# A helical minibinder against a response regulator receiver

A phenylalanine on a loop of the target, a response regulator receiver, marked one end of the binding site. Beside it ran a largely hydrophobic stretch of helices and loops, edged with glutamates, which a 64-residue minibinder faced with two helices. All structures and binding outcomes described here were computed, and none was measured in an experiment.

Target sequence: MESNEGVKKIILVVDDEPSILKLLNFILSSTYTLVIKTSGIEAIAWLEEGNDPDLIISDLMMPYFDGSTLIKNLKISGFYRNTPVILLSGADDLEDKVKEMPFKIDRFVEKPFNPTILKSHITQLLS

Starting binder sequence: NKEEEEEIIRKMILMLFRIILRIRKALKSGKASKAQRERLKKTLPEARKAFRKVLKKLKKIEKQ

Co-folded model of the target and the binder:
């Protein structure tokens, strides 16, 4: 009777690194519906179609539209203001990029990441 | 040149995306008047059509 029992929360994943995408799919796809995009432009195209993810995981360093640029454009209009965001980053990137952001990122996760910790962050942000 | 053209087109995509998001926000908020909602409902498809046209142009250039 619960018509929503099979409806999973939707996570938009934006990352072009195959090993990361494979790991995320392995640890998350049983619980969440993953929408995987390998560039900021493809993520924007998907969002423009009227799709609304419950959470966004984005790589910080991407060609053309880095993760900070992507998230800035999502948040500036207010439409996705309450949509949680996790940024994945290499060790050397974080401090400079965080200082330049005009908005708050919900979680930063350094690559390589602990799958259990990442899953905990997602559960907390979606609660 | 090709690289410069692609950069201009990417900026246009972002601009149109932001416009679309502002329209969607206004429609979702419930604060717009009936007249404003009708104008936004007519404007949104035009903005989306423009976005898809520019996106198609970018994809064509990237494949060259």
């Amino acid at each position: 009777m619960e018509s929503n029992e099979g409806v999973k929360k939707i996570i938009l994943v934006v990352d072009d690194e195959p090993s990361i995408l494979k790991l995320l799919n392995f640890i998350l796809s049983s619980t969440y519906t993953l929408v995987i995009k390998t560039s900021g432009i493809e993520a924007i195209a998907w969002l423009e179609e009227g799709n609304d993810p419950d959470l966004i995981i984005s790589d910080l360093m991407m060609p053309y539209f880095d993760g900070s640029t992507l998230i800035k454009n999502l948040k500036i209009s207010g439409f996705y203001r309450n949509t949680p965001v996790i940024l994945l980053s290499g060790a050397d990137d974080l401090e400079d990029k965080v200082k330049e952001m005009p908005f708050k990122i919900d979680r930063f996760v350094e690559k390589p990441f602990n799958p259990t910790i990442l899953k905990s962050h997602i559960t907390q942000l979606l609660s | 040149n090709k690289e410069e053209e692609e950069e201009i087109i990417r900026k246009m995509i972002l601009m149109l995306f932001r416009i679309i998001l502002r329209i969607r926000k206004a429609l979702k908020s419930g604060k717009a008047s009936k007249a404003q909602r009708e104008r936004l409902k007519k404007t949104l498809p035009e903005a989306r059509k423009a976005f898809r046209k520019v996106l198609k142009k970018l994809k064509k250039i990237e494949k060259q």

In the starting model, binder helix 1 ran from R10, against target Y64 and F65, to K28, against that loop phenylalanine, F79. Binder helix 2 followed the target helix carrying I41, A45 and E48. Each mutant was made from, and compared with, the best design so far, called the baseline.

## The F79 loop and the hydrophobic centre

The binder swaps K25E and F51R were predicted to diminish binding sharply. Binder K25 had rested on target G78 and F79, near the like charge of R81, while binder F51 had covered target I44, A45 and E48. The mutant could not be placed reliably on the target. Putting a charged arginine on a mostly nonpolar patch may have outweighed any relief of repulsion at position 25.

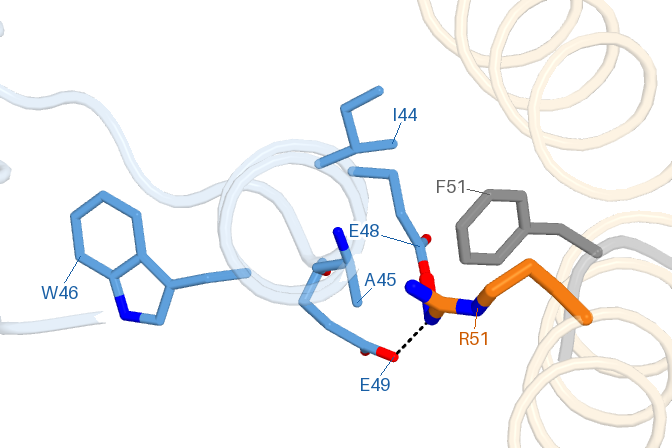
Binder swap F51R, with the old side chain in gray, the new one in orange, and target I44, A45, W46, E48 and E49 in blue. Each close-up shows one of several predicted models, with close polar atoms joined by dashes; a bond that most other predictions lack is treated as absent in the text.

Combining F17Y, L55T and L58Y also greatly diminished predicted binding. Binder F17 had nestled among target I44, L47, E48 and L74. On helix 2, L58 had met target I41, and L55 had only grazed I41 and A45. No dependable complex emerged, but a tyrosine hydroxyl buried in the greasy surroundings of position 17 was a plausible cost.

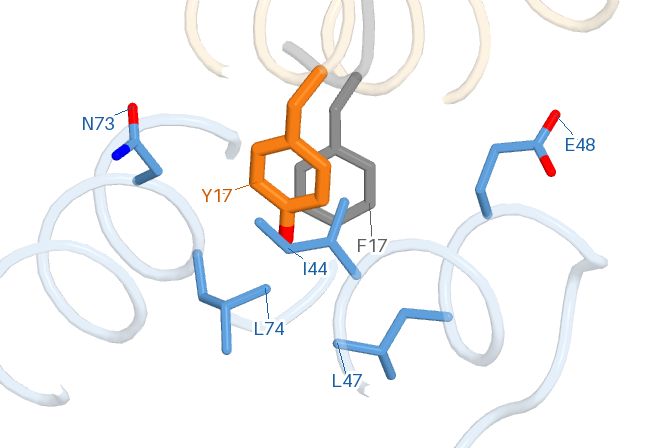
Binder swap F17Y among target I44, L47, E48, N73 and L74.

R10F with R48H left predicted binding about the same, and neither was kept. Binder F10 retained the arginine's contacts with target Y64 and F65 and added I41. Binder H48 still touched and hydrogen-bonded to target E48, but without the salt bridge. A gain in packing may have offset the lost charge pair, or both changes may have mattered little.

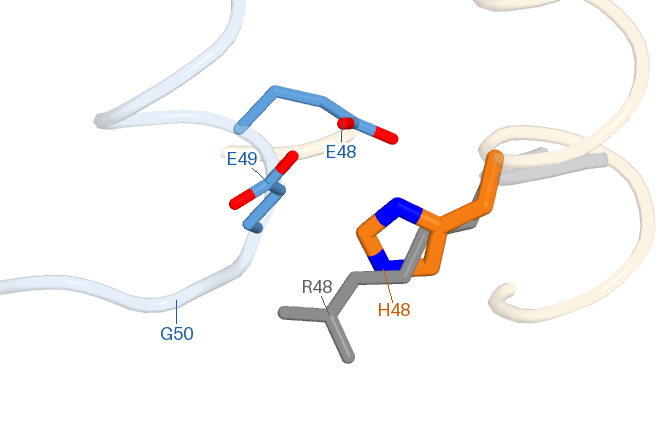
Binder swap R48H beside target E48, E49 and G50.

Together, L14V, R24W and K25H were predicted to diminish binding severely. Binder L14 had lain against target F65 and N73, and binder K25 against the F79 loop. Binder R24 had touched target G50 and F79, hydrogen-bonded to Y80 and the L47 backbone, and formed a salt bridge with D52. Tryptophan could hardly reproduce that polar network, though without a trustworthy model the cause remained open.

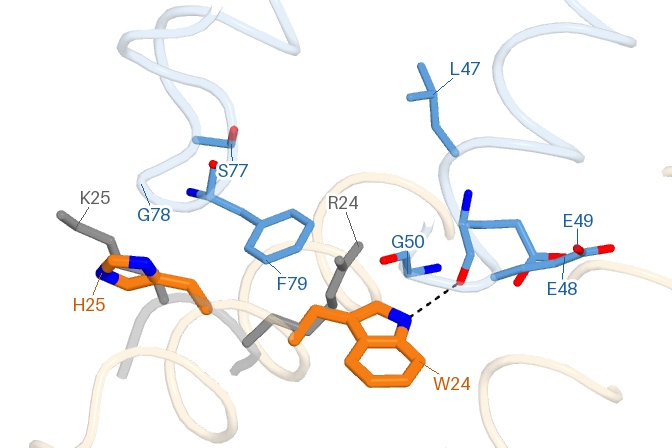
Binder swaps R24W and K25H near target L47 to G50 and S77 to F79.

K25L and L58Y were predicted to boost binding, and this mutant became the baseline. Binder L25 kept the contacts with target G78 and F79 while removing a positive charge from beside target R81. Binder Y58 leaned on target I41, as the leucine had. Nonpolar packing without repulsion offered a reasonable explanation, although the tyrosine may have contributed too. Its acceptance here suggested that F17Y or L55T had driven the earlier loss.

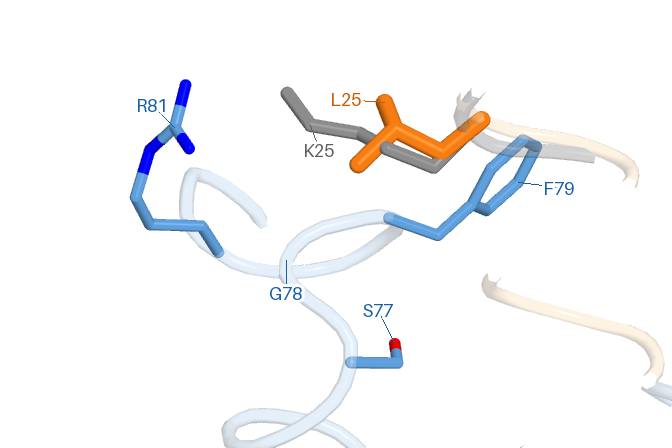
Binder swap K25L beside target S77, G78, F79 and R81.

## Along binder helix 1

The mutant carrying R10K, L21F and R24L showed greatly diminished binding in the prediction. Binder K10 added a hydrogen bond to the backbone of target Y64, and the bulkier F21 left target S77 for L47 and E48 while staying on F79 and Y80. Binder L24 touched only target F79, giving up the arginine's links to L47, G50 and D52, and binder K28 lost F79. Lost polar contacts and altered packing could both have been responsible.

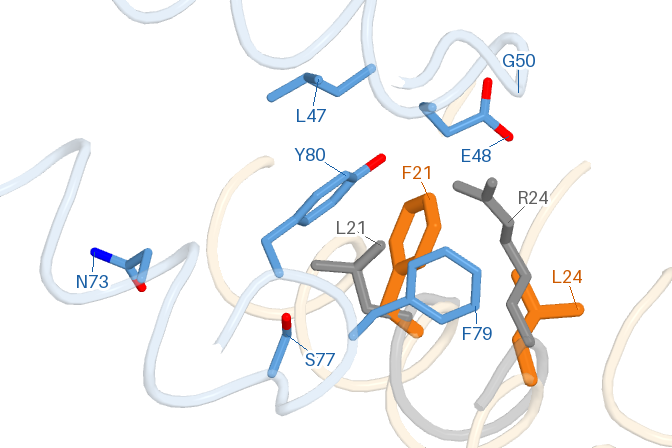
Binder swaps L21F and R24L with target L47, E48, S77, F79 and Y80.

L14T paired with F17I was predicted to diminish binding steeply. Binder L14 had covered target F65 and N73, and the F17 ring had reached target I44, L47, E48 and L74. The mutant's placement was too uncertain to read. Both replacements were smaller and branched at the beta carbon, so they may have underfilled the interface and suited the helix less well.

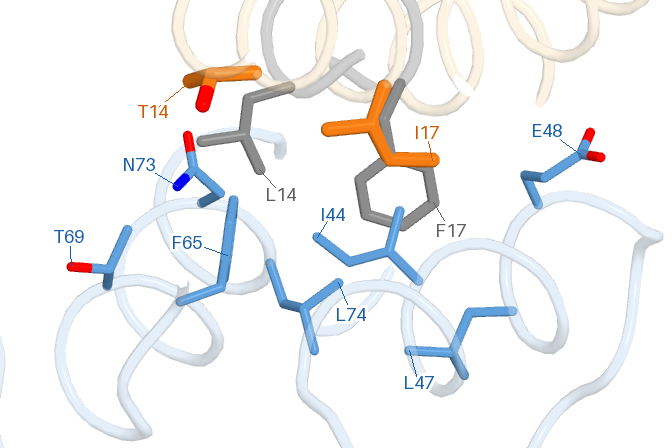
Binder swaps F17I and L14T with target I44, L47, F65, N73 and L74.

Predicted binding fell far below the baseline with R24G and L25I, and no credible bound arrangement was found. Glycine removed the whole side chain that had reached target L47, G50, D52 and F79, and its flexibility may have loosened helix 1. Isoleucine kept binder position 25 nonpolar but changed the shape offered to target G78 and F79.

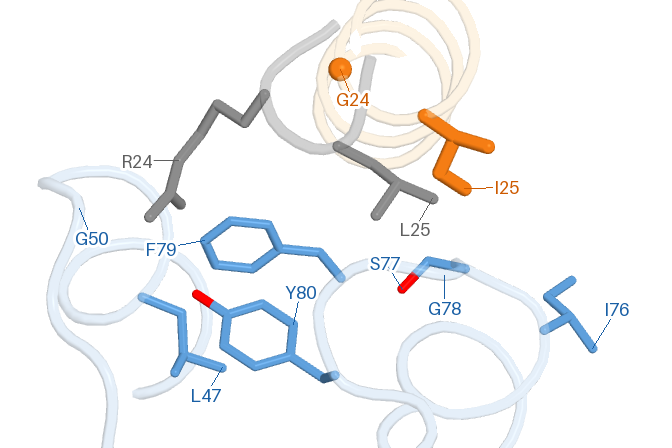
Binder swaps R24G and L25I near target L47, G50, G78, F79 and Y80.

R24A, L25W and F51P likewise diminished computed binding by a wide margin. Alanine could not make the polar contacts of binder R24, and tryptophan added bulk where L25 had met the target loop. Proline removed the ring covering target I44, A45 and E48 and probably distorted helix 2. With no reliable structure, these effects could not be separated.

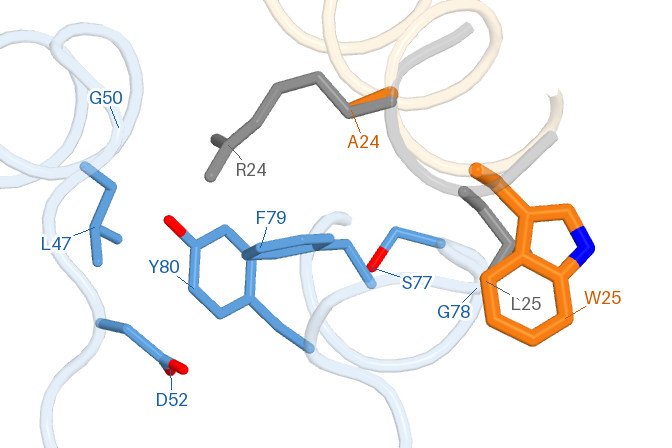
Binder swaps R24A and L25W near target G50, D52, G78 and F79.

## Around target E48

F51L and L55N were predicted to diminish binding heavily. Binder L51 still reached target E48 but no longer I44 or A45, while N55 remained as marginal as the leucine before it. Binder R10 and I13 picked up target F65, and binder Y58 picked up Y64, but binder L21 lost F79. Hydrophobicity alone seemed insufficient at position 51, where the ring's reach probably mattered.

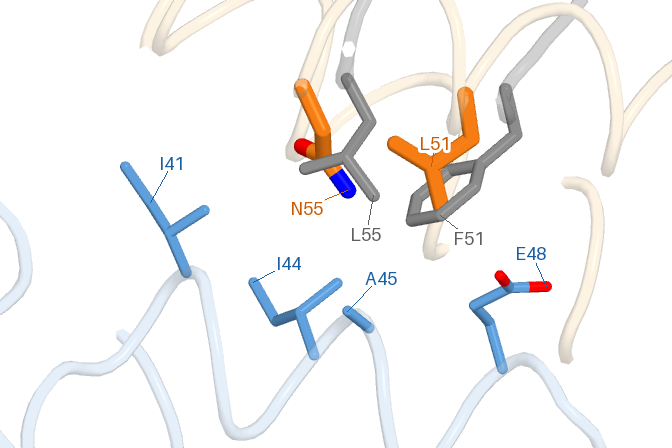
Binder swaps F51L and L55N facing target I41, I44, A45 and E48.

With R24I and R48K, predicted binding was again much diminished. Binder K48 preserved the salt bridge and backbone hydrogen bond to target E48, though not the arginine's packing against E48 and E49. Binder I24 retained only target F79, from which binder K28 withdrew. Since the charge pair at position 48 survived, the polar losses at position 24 looked the likelier cause.

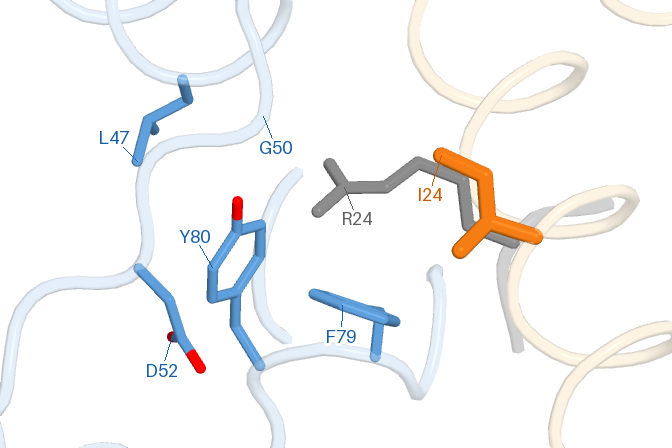
Binder swap R24I with target L47, G50, D52, F79 and Y80.

A large drop in predicted binding followed L14N and R24L. Binder N14 stayed against target F65 and hydrogen-bonded to N73, while binder L24 was again left with F79 alone. New contacts from binder R10 and I13 to target F65, and from binder F17 to N73, did not compensate. Besides the loss of the arginine, stripping water from an asparagine may have carried a cost.

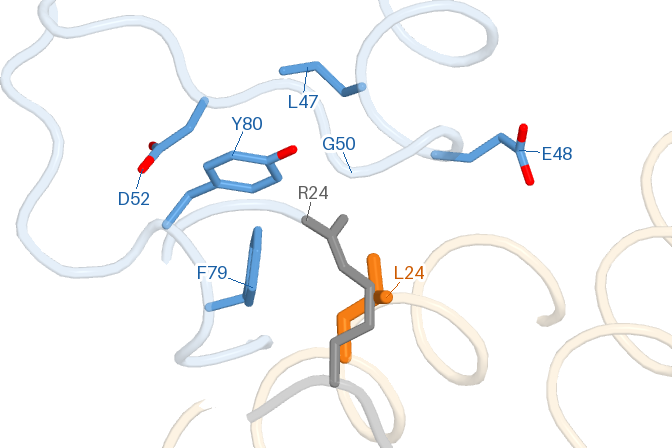
Binder swap R24L beside target L47, E48, G50, D52, F79 and Y80.

R22K and R24Q were predicted to diminish binding, though less drastically. Binder R22 had only brushed target I76 and S77, and K22 made no lasting contact. Binder Q24 kept only target F79, binder R48 lost its salt bridge to E48, and binder R10 gained F65. Long, polar glutamine may have imitated arginine better than the other replacements, but its contacts did not explain the milder loss.

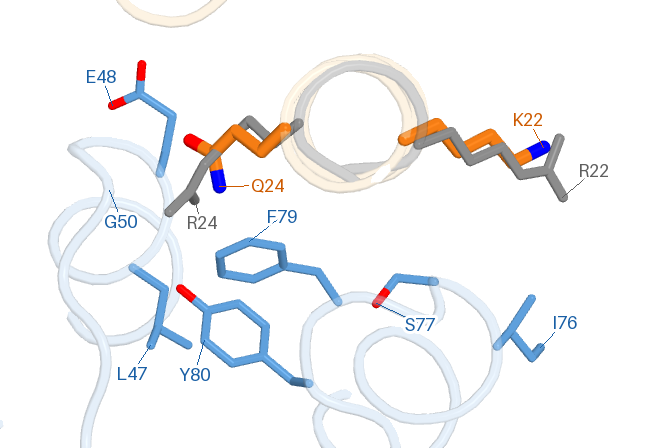
Binder swaps R24Q and R22K near target L47, G50, I76, S77 and F79.

Introducing R48Q and F51M strongly diminished modelled binding. Binder Q48 held the hydrogen bond to the backbone of target E48 but lost the salt bridge and packing. Binder M51, like leucine earlier, touched E48 and missed target I44 and A45, although binder L55 now met A45. The repeated pattern supported a need for a broad ring over this patch.

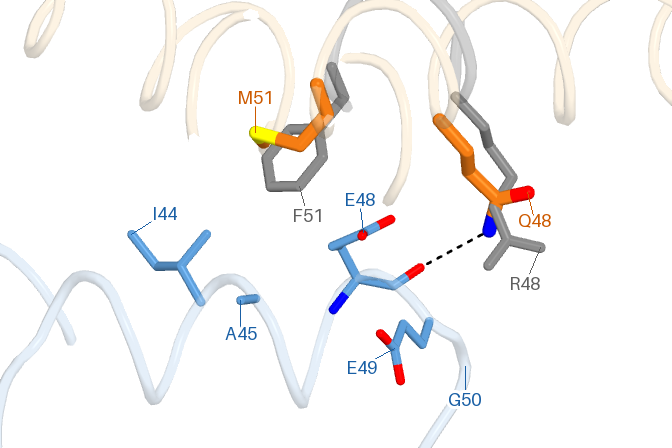
Binder swaps R48Q and F51M facing target I44, A45, E48, E49 and G50.

K28E with R48Y was predicted to diminish binding greatly, and gave no convincing complex. Binder K28 had rested against target F79, and binder R48 had paired with target E48. Both swaps made the binder less positive, which may have been unfavorable opposite the target's acidic E48, E49 and D52. Histidine had been tolerated at position 48, so losing that salt bridge was probably not the whole explanation.

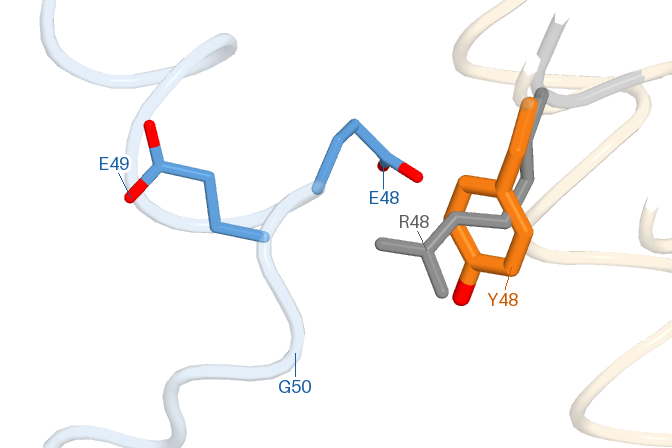
Binder swap R48Y next to target E48, E49 and G50.

## Target N73 and the neighbouring loop

R18I and K28R boosted predicted binding, and both entered the baseline. Binder I18 replaced a hydrogen bond to target N73 with packing against it, while R28 lay on target F79, where a flat guanidinium group could suit the aromatic ring. Binder R24 moved its hydrogen bond from the backbone of target L47 to that of E48 and lost G50 and D52. The D52 salt bridge therefore appeared dispensable.

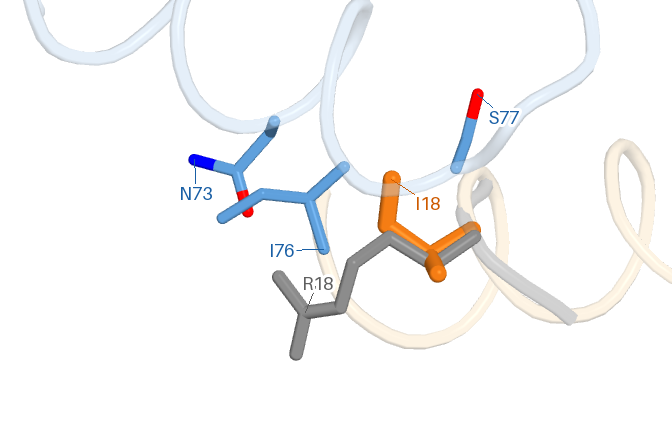
Binder swap R18I beside target N73, I76 and S77.

The combination of I9L, L14V and I18R was predicted to boost binding and became the new baseline. Binder position 9 had no persistent target contact before or after, and V14 kept the leucine's contacts with target F65 and N73. The restored R18 both touched and hydrogen-bonded to N73. This reversal hinted that K28R had supplied the previous gain, and the tolerance of valine pointed to R24W or K25H in the earlier L14V mutant.

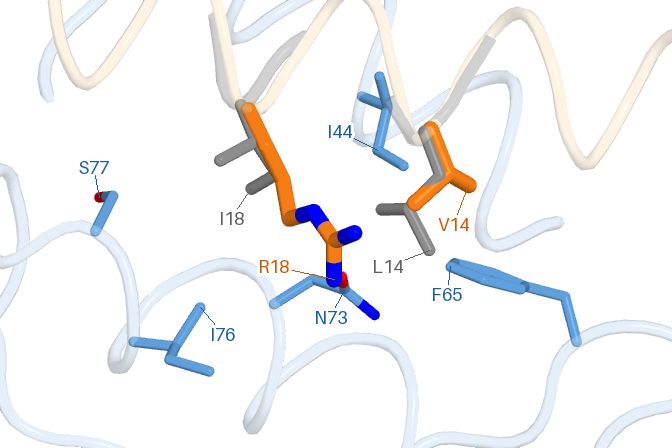
Binder swaps L14V and I18R with target I44, F65, N73, I76 and S77.

R18I, I20R and R24W together diminished predicted binding sharply. Binder R20 added a salt bridge to target E48, which the isoleucine had simply touched. However, binder I18 lost the hydrogen bond to target N73, W24 lost the one to the E48 backbone, and R28 lost one it had made to the F79 backbone. Because I18 had been acceptable before, suspicion fell on positions 20 and 24.

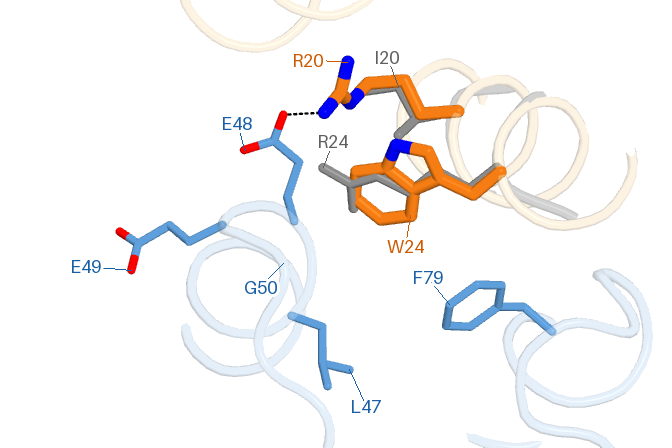
Binder swaps R24W and I20R near target L47, E48, E49, G50 and F79.

R22Y, L25T and R28E were predicted to diminish binding substantially, leaving the mutant far behind the baseline. Binder Y22 found no stable partner. Binder T25 kept target G78 but traded packing on F79 for a hydrogen bond to its backbone, a bond that binder E28 no longer made. Binder V14 lost target N73, L21 lost F79, and R24 lost its hydrogen bond, while binder R48 and R52 gained polar links to target E48. A poorer fit at the loop may have shifted helix 1.

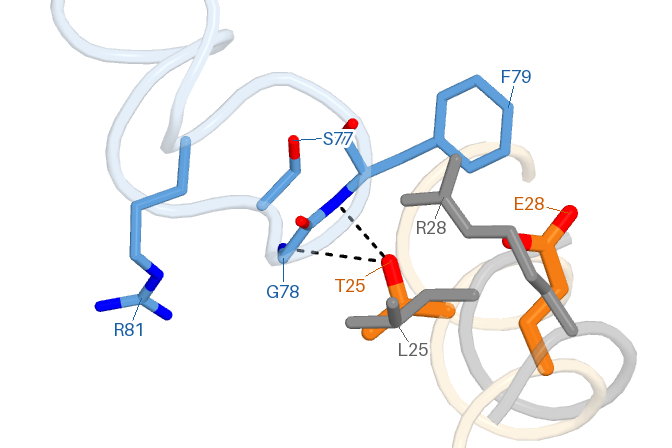
Binder swaps L25T and R28E beside target S77, G78, F79 and R81.

## The whole interface

The best design was the baseline established by I9L, L14V and I18R. It differed from the start by I9L, L14V, K25L, K28R and L58Y, which together were predicted to boost binding greatly, with a confidently modelled interface.

Final binder sequence: NKEEEEEILRKMIVMLFRIILRIRLALRSGKASKAQRERLKKTLPEARKAFRKVLKKYKKIEKQ

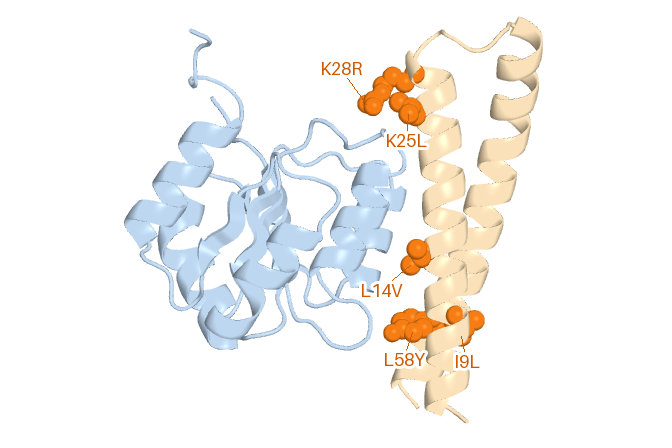
The final complex, with the target in pale blue, the binder in pale orange, and side chains that differ from the start as orange spheres.

Every mutant carried several swaps, so preferences at single positions remained inferences. The predictions favored a hydrophobic centre with phenylalanine at binder position 17, against target I44, L47 and L74, and at position 51, over target I44 and A45. At the target's F79 loop they favored binder leucines at 21 and 25 and arginine at 28. Binder position 14 accepted leucine or valine against target F65, and position 58 accepted tyrosine against target I41.

Among the binder's polar residues, the predictions most consistently favored R24, which could lie against target F79 while hydrogen-bonding to the backbone at L47 or E48. Arginine also suited position 18, opposite target N73, and position 48, opposite target E48, although isoleucine and histidine, respectively, were tolerated. The changes to avoid, by these predictions, were replacing binder R24, exchanging either central phenylalanine for a smaller or more polar residue, placing glutamate at 25 or 28, and putting glycine or proline into the contacting helices.